# Fitting a minibinder to a bacterial CoA-binding domain

How can a small helical protein grip a surface that mixes greasy side chains with charges of both signs? This site, on a bacterial CoA-binding domain-containing protein, offers tyrosine, proline, leucine and valine among lysines, glutamates and amides. A binder has to cover the nonpolar groups without crowding them or leaving polar groups stranded.

Target sequence: METVAVVGASPLKDRYSNKAINMLNEYGHTPVPIAFKHKTIEGETVYQGLSDIPHPIDTVTMYVGVPRQEKIIKDILALKPKRVIFNPNTENPAVYDRLRSAGIQVQEACTLVLLKTNQY

Starting design, an 88-residue minibinder: NKKYLNKNFSKKDVKKIFEKIRKKYLKSEKDKENFKFLVKEIIKALENYGSKPEVARKTIEAAIEVYGEDFPKKVVEKIRKEAEKFLQ

Folding the sequences together gives this model.
Amino acid sequence: METVAVVGASPLKDRYSNKAINMLNEYGHTPVPIAFKHKTIEGETVYQGLSDIPHPIDTVTMYVGVPRQEKIIKDILALKPKRVIFNPNTENPAVYDRLRSAGIQVQEACTLVLLKTNQY
Amino acid sequence: NKKYLNKNFSKKDVKKIFEKIRKKYLKSEKDKENFKFLVKEIIKALENYGSKPEVARKTIEAAIEVYGEDFPKKVVEKIRKEAEKFLQ
């Protein structure tokens, strides 16, 4: 049972980040959508940035590509979650040593696949 | 990167085999993108669980369910059969 920041959240049902919010809920986790727009997504309160979340976060699951990650990585380092999951097409090896040195687990995986296989 | 492949295929050979399937059967840009994600997950499963084929198989099936949802059933079955060869 984790609190999970979903970076790159979308209200569009066809987007993998939207499916992740729904599946996290289904598996008994608490998704925390991060998106520039929208007040709610799938019934969850949306925050514009990781620094706006008023409580600890266990896992950050990344759904934005490298060009959009610079500020996000800085916010993750300040937030100090237990883990960051880099979903397909979001991998950023250049930052992994910084994250690991801060005590943050780095995992390259599809969050939906981890949940479906009980490997989460 | 130790990986056990039934026919001693490299990761590069795995990518080529799956790209051959994609080129023949999947034409839309949406299908191409989803297939790219699927192949990435198949390769990660073989890398991470190559010595535990039952775990790799389960992971690959989940990836097919996630990324191949809209693929024709015959294409999904061909993907599944090819992935199984790497798990032997």
């Amino acid at each position: 049972m984790e609190t999970v920041a979903v970076v790159g959240a979308s209200p569009l049902k066809d987007r993998y980040s939207n499916k992740a919010i729904n599946m996290l809920n289904e598996y008994g986790h608490t998704p925390v959508p991060i998106a520039f727009k929208h007040k709610t997504i799938e019934g969850e309160t949306v925050y514009q940035g990781l620094s706006d979340i008023p409580h600890p976060i266990d896992t950050v699951t990344m759904y934005v590509g490298v060009p959009r990650q610079e500020k996000i990585i800085k916010d993750i380092l300040a937030l100090k979650p237990k883990r960051v999951i880099f979903n397909p097409n979001t991998e950023n090896p250049a930052v992994y040593d910084r994250l690991r040195s801060a005590g943050i687990q780095v995992q390259e995986a599809c969050t939906l696949v981890l949940l479906k296989t009980n490997q989460y | 990167n130790k990986k056990y492949l039934n026919k001693n295929f490299s990761k590069k050979d795995v990518k080529k085999i799956f790209e051959k399937i994609r080129k023949k059967y999947l034409k839309s840009e949406k299908d191409k993108e989803n297939f790219k994600f699927l192949v990435k997950e198949i390769i990660k499963a073989l890398e991470n669980y190559g010595s535990k084929p039952e775990v790799a198989r389960k992971t690959i099936e989940a990836a097919i369910e996630v990324y191949g949802e809209d693929f024709p059933k015959k294409v999904v079955e061909k993907i599944r059969k090819e992935a199984e060869k790497f798990l032997q």

Every structure and outcome here comes from computation, and none from experiment.

The binder meets the target mainly through its helices 2 and 3. Each trial makes one mutation in the reference, meaning the best design so far, and is compared with it. The starting design is the first reference.

## Helix 2, helix 3 and the adjoining loop

Trial 1. What does V55->M do in binder helix 3?

Result: Predicted binding is essentially unchanged, so the reference stands. Valine only grazes target Q119, while the longer methionine rests against it. The added contact with this polar side chain appears to be worth little.

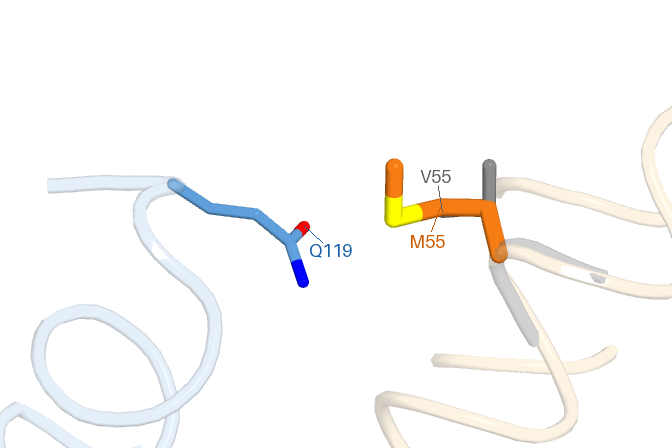
V55->M beside target Q119, with the old side chain gray, the new one orange and the target's residues blue. Each close-up shows one of several predicted models, with close polar atoms joined by dashes; the text follows the consensus of the predictions, so the two can differ.

Trial 2. How does E41->R fare in binder helix 2?

Result: The mutant is a far poorer predicted binder and is dropped. Glutamate lies against target C110 and hydrogen-bonds to its backbone. Arginine touches target A109 and C110 but lacks that bond. Binder K44 also switches its salt bridge from target E91 to E108, and binder Y49 loses its hydrogen bond to target Q119. A long, positive side chain probably fits poorly here and disturbs its surroundings.

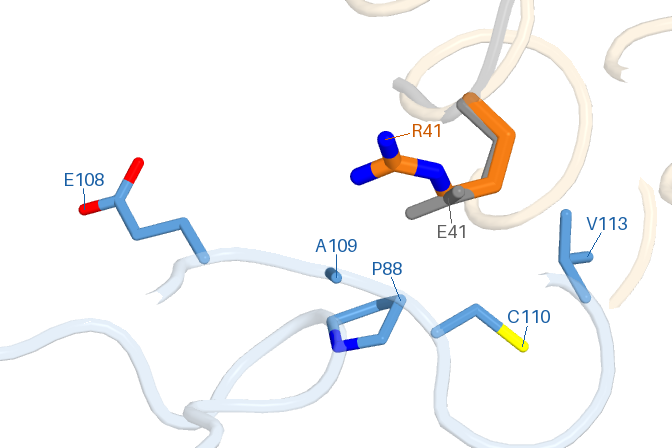
E41->R with target P88, E108, A109, C110 and V113.

Trial 3. Back in helix 3, what comes of V55->T?

Result: The predicted effect is neutral, and valine stays. Threonine, similar in shape but polar, brushes target Q119 just as lightly. Together with the methionine, this suggests a tolerant position at the rim.

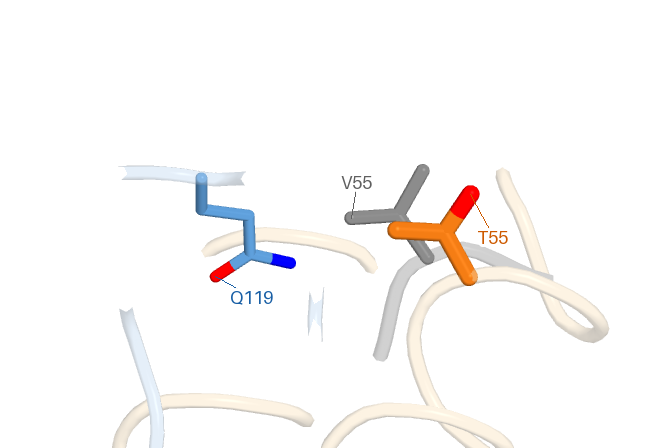
V55->T beside target Q119.

Trial 4. What follows from E69->W, in the binder loop after helix 3?

Result: This mutation is predicted to destabilize the complex greatly and is discarded. Glutamate forms a salt bridge with target K19, whereas tryptophan finds no lasting partner on the target. Binder K58 also comes away from target T117. Either the missing charge or the large ring could be responsible, and this trial alone cannot separate them.

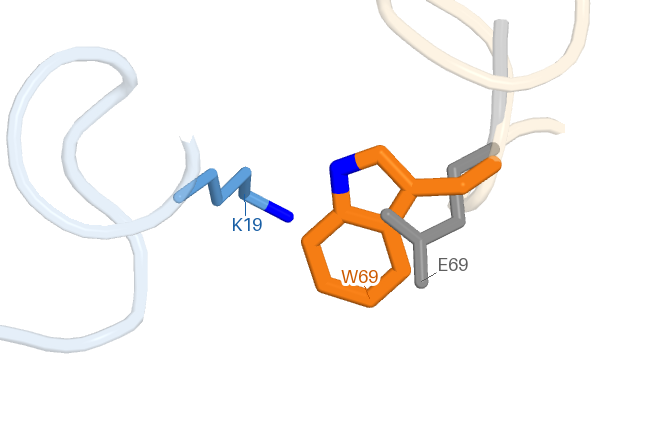
E69->W near target K19.

## Lysines and loop positions

Trial 5. How does the complex respond to K40->N in binder helix 2?

Result: The mutant is about as good a predicted binder as the reference, which is retained. The short, neutral asparagine gives up the lysine's salt bridge to target E91, and binder E41 no longer rests against target C110. In this design, those interactions seem dispensable.

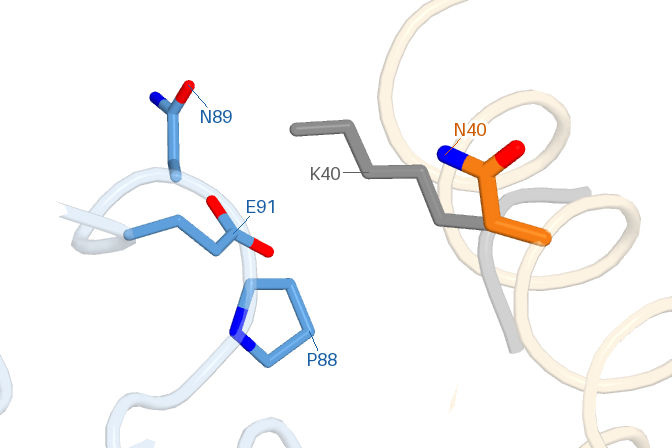
K40->N with target P88, N89 and E91.

Trial 6. What does Y4->K do in a loop near the binder's N-terminus?

Result: Predicted binding holds level, and the mutation is not kept. Neither residue makes sustained contact with the target, which probably explains why so different a side chain matters so little.

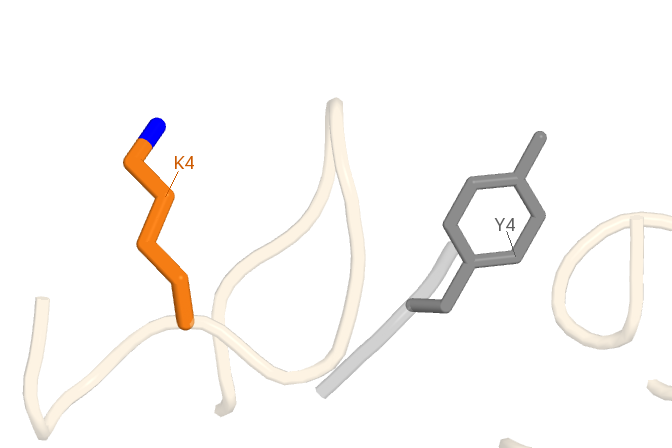
Y4->K, with the old binder laid onto the new pose and no target residue close enough to draw.

Trial 7. What is the effect of K58->N in binder helix 3?

Result: The complex is predicted to be about equally stable, so lysine remains. Its long chain leans on target T117, which asparagine only just reaches. Close contact here appears to be optional.

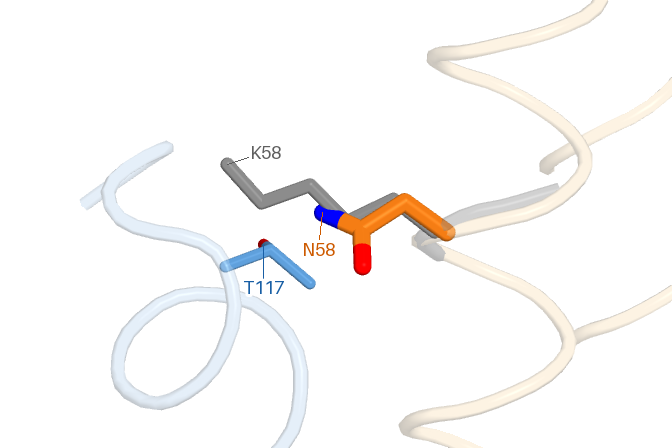
K58->N beside target T117.

Trial 8. How does K36->A fare in binder helix 2?

Result: There is no appreciable predicted effect, and the reference stays. Lysine skims target N89, while alanine makes no persistent contact. Alanine suits a helix, and apparently little is lost with the longer chain.

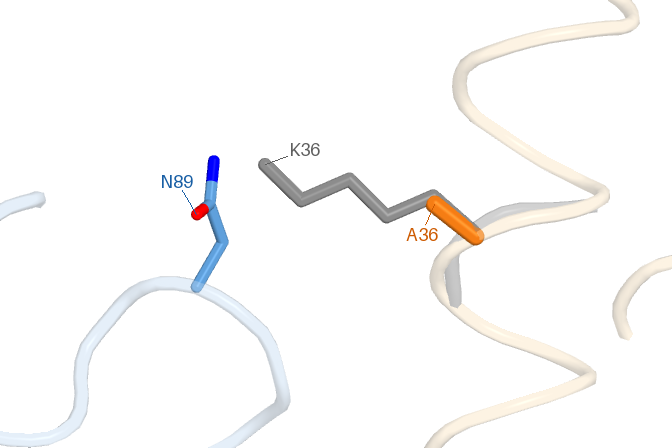
K36->A near target N89.

Trial 9. Returning to the loop, what comes of E69->I?

Result: Predicted binding is about the same, so glutamate is retained. Isoleucine, like tryptophan, loses the salt bridge to target K19 and gains no partner. Losing that bridge therefore cannot by itself explain trial 4. Tryptophan's bulk or its effect on the loop is a likelier cause, though the contacts do not settle it.

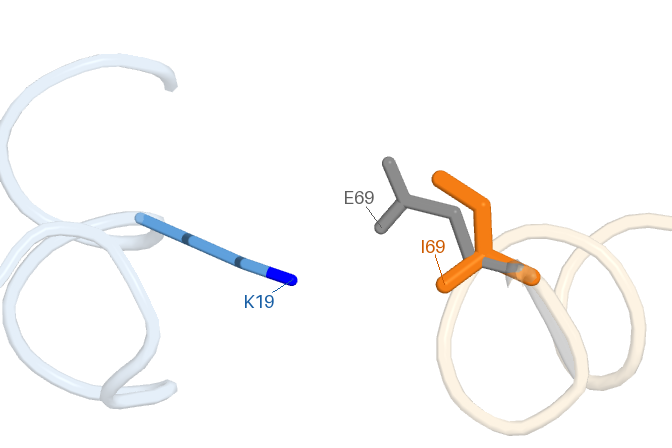
E69->I near target K19.

## Around target P88 and its neighbours

Trial 10. What happens with F37->A in binder helix 2?

Result: The mutant is a far better predicted binder and becomes the reference. Phenylalanine touches target Y16, P88 and N89, while alanine touches only P88. However, binder K40 now hydrogen-bonds to target N89 and lies along E91, and binder Y67 reaches target P88. The ring may have been holding its neighbours away from the target, so that a smaller side chain lets them settle closer.

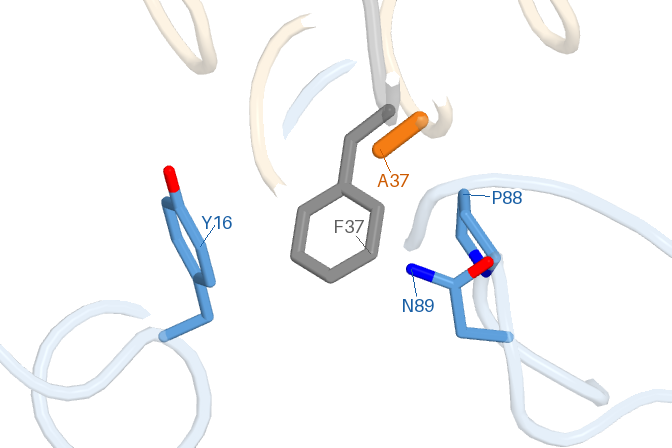
F37->A with target Y16, P88 and N89.

Trial 11. With A37 in place, what does Y67->E do in binder helix 3?

Result: The predicted effect is strongly negative, and tyrosine stays. Its ring nestles against target Y16, P88 and C110. Glutamate makes only glancing contact with these and with V113, and a new contact between binder V66 and target V113 does not compensate. This largely nonpolar patch probably needs a broad surface to cover it and offers little to a carboxylate.

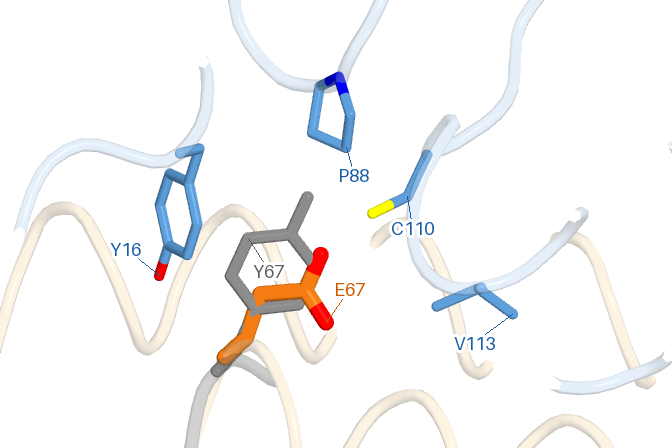
Y67->E with target Y16, P88, C110 and V113.

Trial 12. How does K36->P fare in helix 2?

Result: Proline is predicted to destabilize the complex and is rejected. It loses the faint contact with target N89, but so did alanine, without penalty, in the earlier reference. This time binder K40 also stops lying along target E91, and binder K58 leaves target T117. Proline lacks the backbone NH that a helix uses for hydrogen bonding, so it probably distorts helix 2.

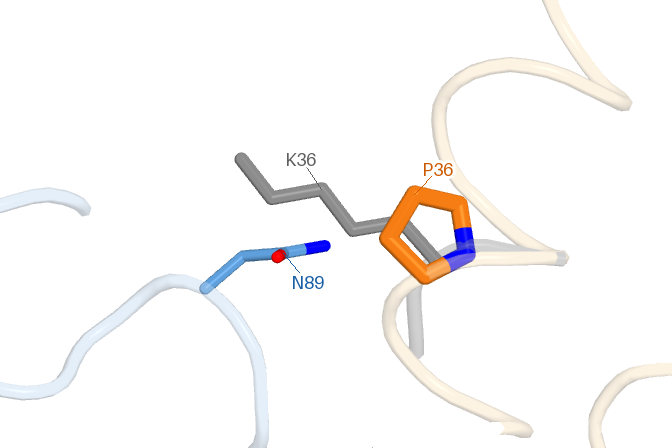
K36->P near target N89.

Trial 13. What follows from E41->V in the same helix?

Result: The predicted effect is positive, and this design, carrying F37->A/E41->V, becomes the reference. Glutamate touches target P88 and C110 and hydrogen-bonds to the C110 backbone. Valine trades these for contact with target V113. Binder K44 shifts from resting against target E108 to forming a salt bridge with it, while binder Y67 loses touch with target P88.

Arginine in trial 2 also lost the backbone bond and brought the K44 bridge, so neither change alone accounts for both outcomes. A compact, nonpolar side chain seems to suit this spot, although the two mutations were made in different references.

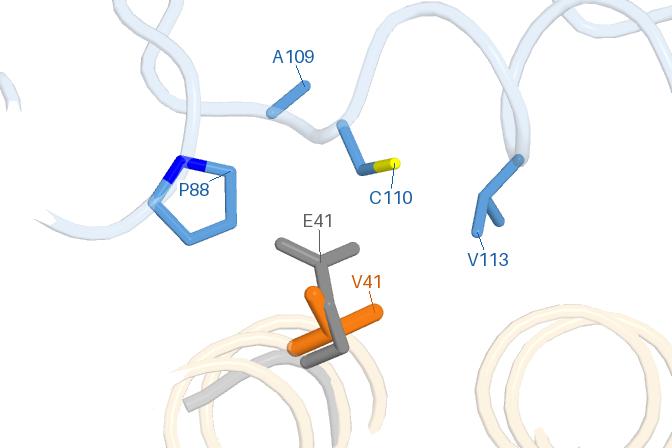
E41->V with target P88, A109, C110 and V113.

Trial 14. What does K40->N do in the present reference?

Result: This time the mutant is a poorer predicted binder, so lysine is kept. K40 now lies against target P88 and E91, hydrogen-bonds to N89 and forms a salt bridge with E91. Asparagine preserves none of this. In trial 5 the lysine offered only the salt bridge, so its richer role since F37->A likely explains the difference. The same mutation can carry a different cost once its neighbours change.

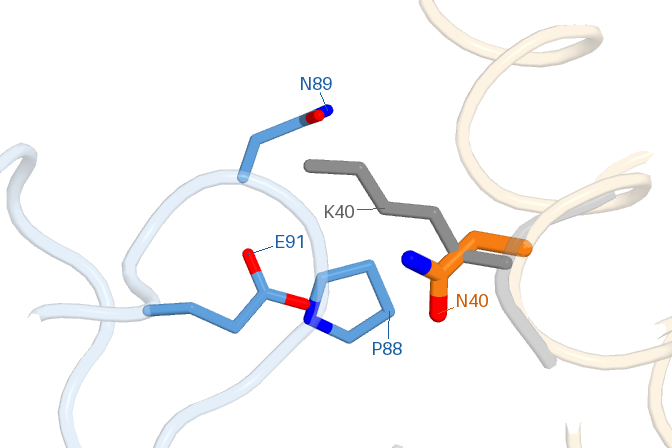
K40->N in the F37->A/E41->V design, with target P88, N89 and E91.

## Along target K116 to Q119, and across to E108

Trial 15. What comes of Y49->F in binder helix 2?

Result: Predicted stability hardly moves, and the reference is unchanged. Removing the hydroxyl removes the hydrogen bond to target Q119, but the ring still rests there. The bond appears to add little, perhaps because water can take its place.

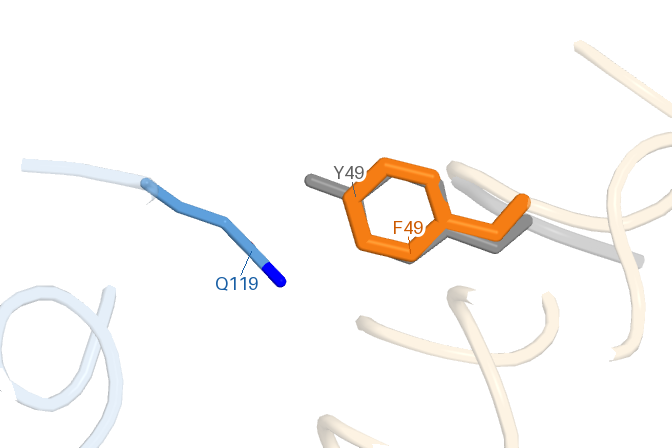
Y49->F beside target Q119.

Trial 16. How does the charge reversal K58->E fare in helix 3?

Result: The two designs are comparable predicted binders, so lysine stays. In this reference it touches target T117 and hydrogen-bonds to its backbone, whereas glutamate keeps only the side-on contact. With trial 7, this suggests that charge matters little at this position.

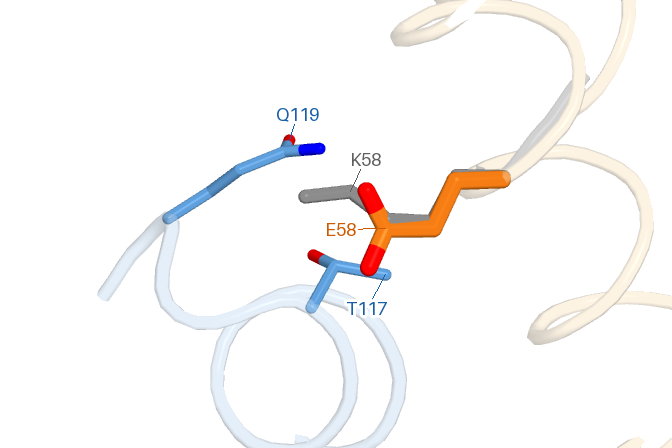
K58->E with target T117 and Q119.

Trial 17. What is the effect of A62->V in binder helix 3?

Result: The predicted effect is negligible, and alanine is retained. Valine keeps alanine's contacts with target V113 and K116 and adds T117. Meanwhile, binder E65 and V66 no longer lie against target K116. The gains and losses may simply cancel.

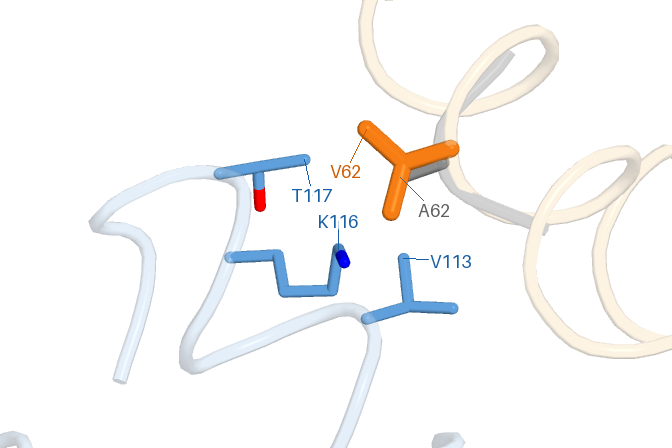
A62->V with target V113, K116 and T117.

Trial 18. What does K44->E do in binder helix 2?

Result: It is predicted to destabilize the complex and is set aside. Lysine's salt bridge with target E108 disappears, and glutamate touches target A109 instead. Repulsion between the new carboxylate and E108 is a plausible cause.

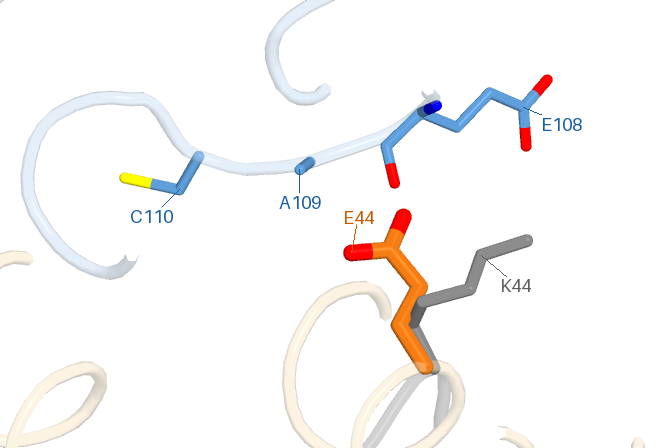
K44->E with target E108, A109 and C110.

Trial 19. At the same position, what happens with K44->L?

Result: Predicted binding matches the reference closely, and lysine remains. Leucine cannot form the salt bridge, but it rests against target E108. Since a neutral residue serves about as well, the penalty in trial 18 probably comes more from adding a negative charge than from removing a positive one.

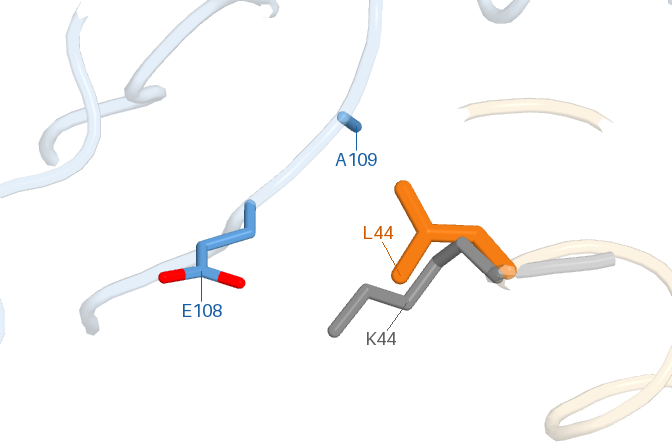
K44->L with target E108 and A109.

## The whole interface

The best design overall carries F37->A/E41->V. It is a far better predicted binder than the starting design, and its interface is modelled with confidence.

Final sequence: NKKYLNKNFSKKDVKKIFEKIRKKYLKSEKDKENFKALVKVIIKALENYGSKPEVARKTIEAAIEVYGEDFPKKVVEKIRKEAEKFLQ

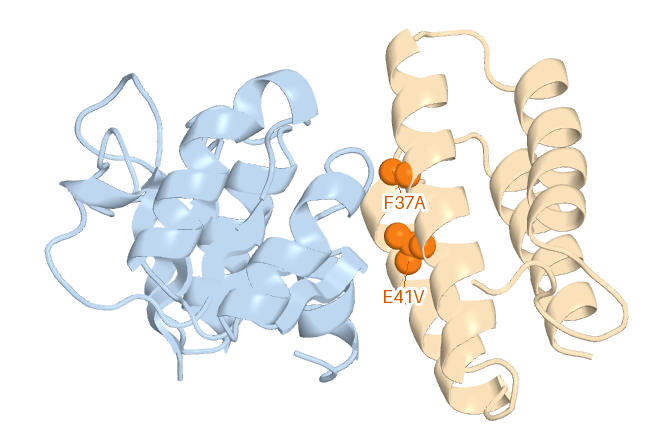
The whole final complex, with the target pale blue, the binder pale orange and the side chains that differ from the start shown as orange spheres.

What does this target want from a binder? The predictions favor a close fit over its nonpolar patch, with a small side chain at binder position 37 against target P88, a compact hydrophobic one at 41 against target V113, and an aromatic ring at 67 over target Y16 and C110. In that setting they also favor lysine at 40, long enough to reach target N89 and E91. Binder position 44, facing target E108, accepts lysine or leucine.

Binder N34, T59, E65 and V66 also contact the target, but no trial tests their importance. Positions 4, 49, 55, 58 and 62 tolerate the replacements tried, and neither the hydrogen bond from 49 nor the salt bridge from 69 appears essential.

The predictions argue against phenylalanine at binder position 37, arginine at 41, glutamate at 44 or 67, tryptophan at 69, and proline at 36 within helix 2.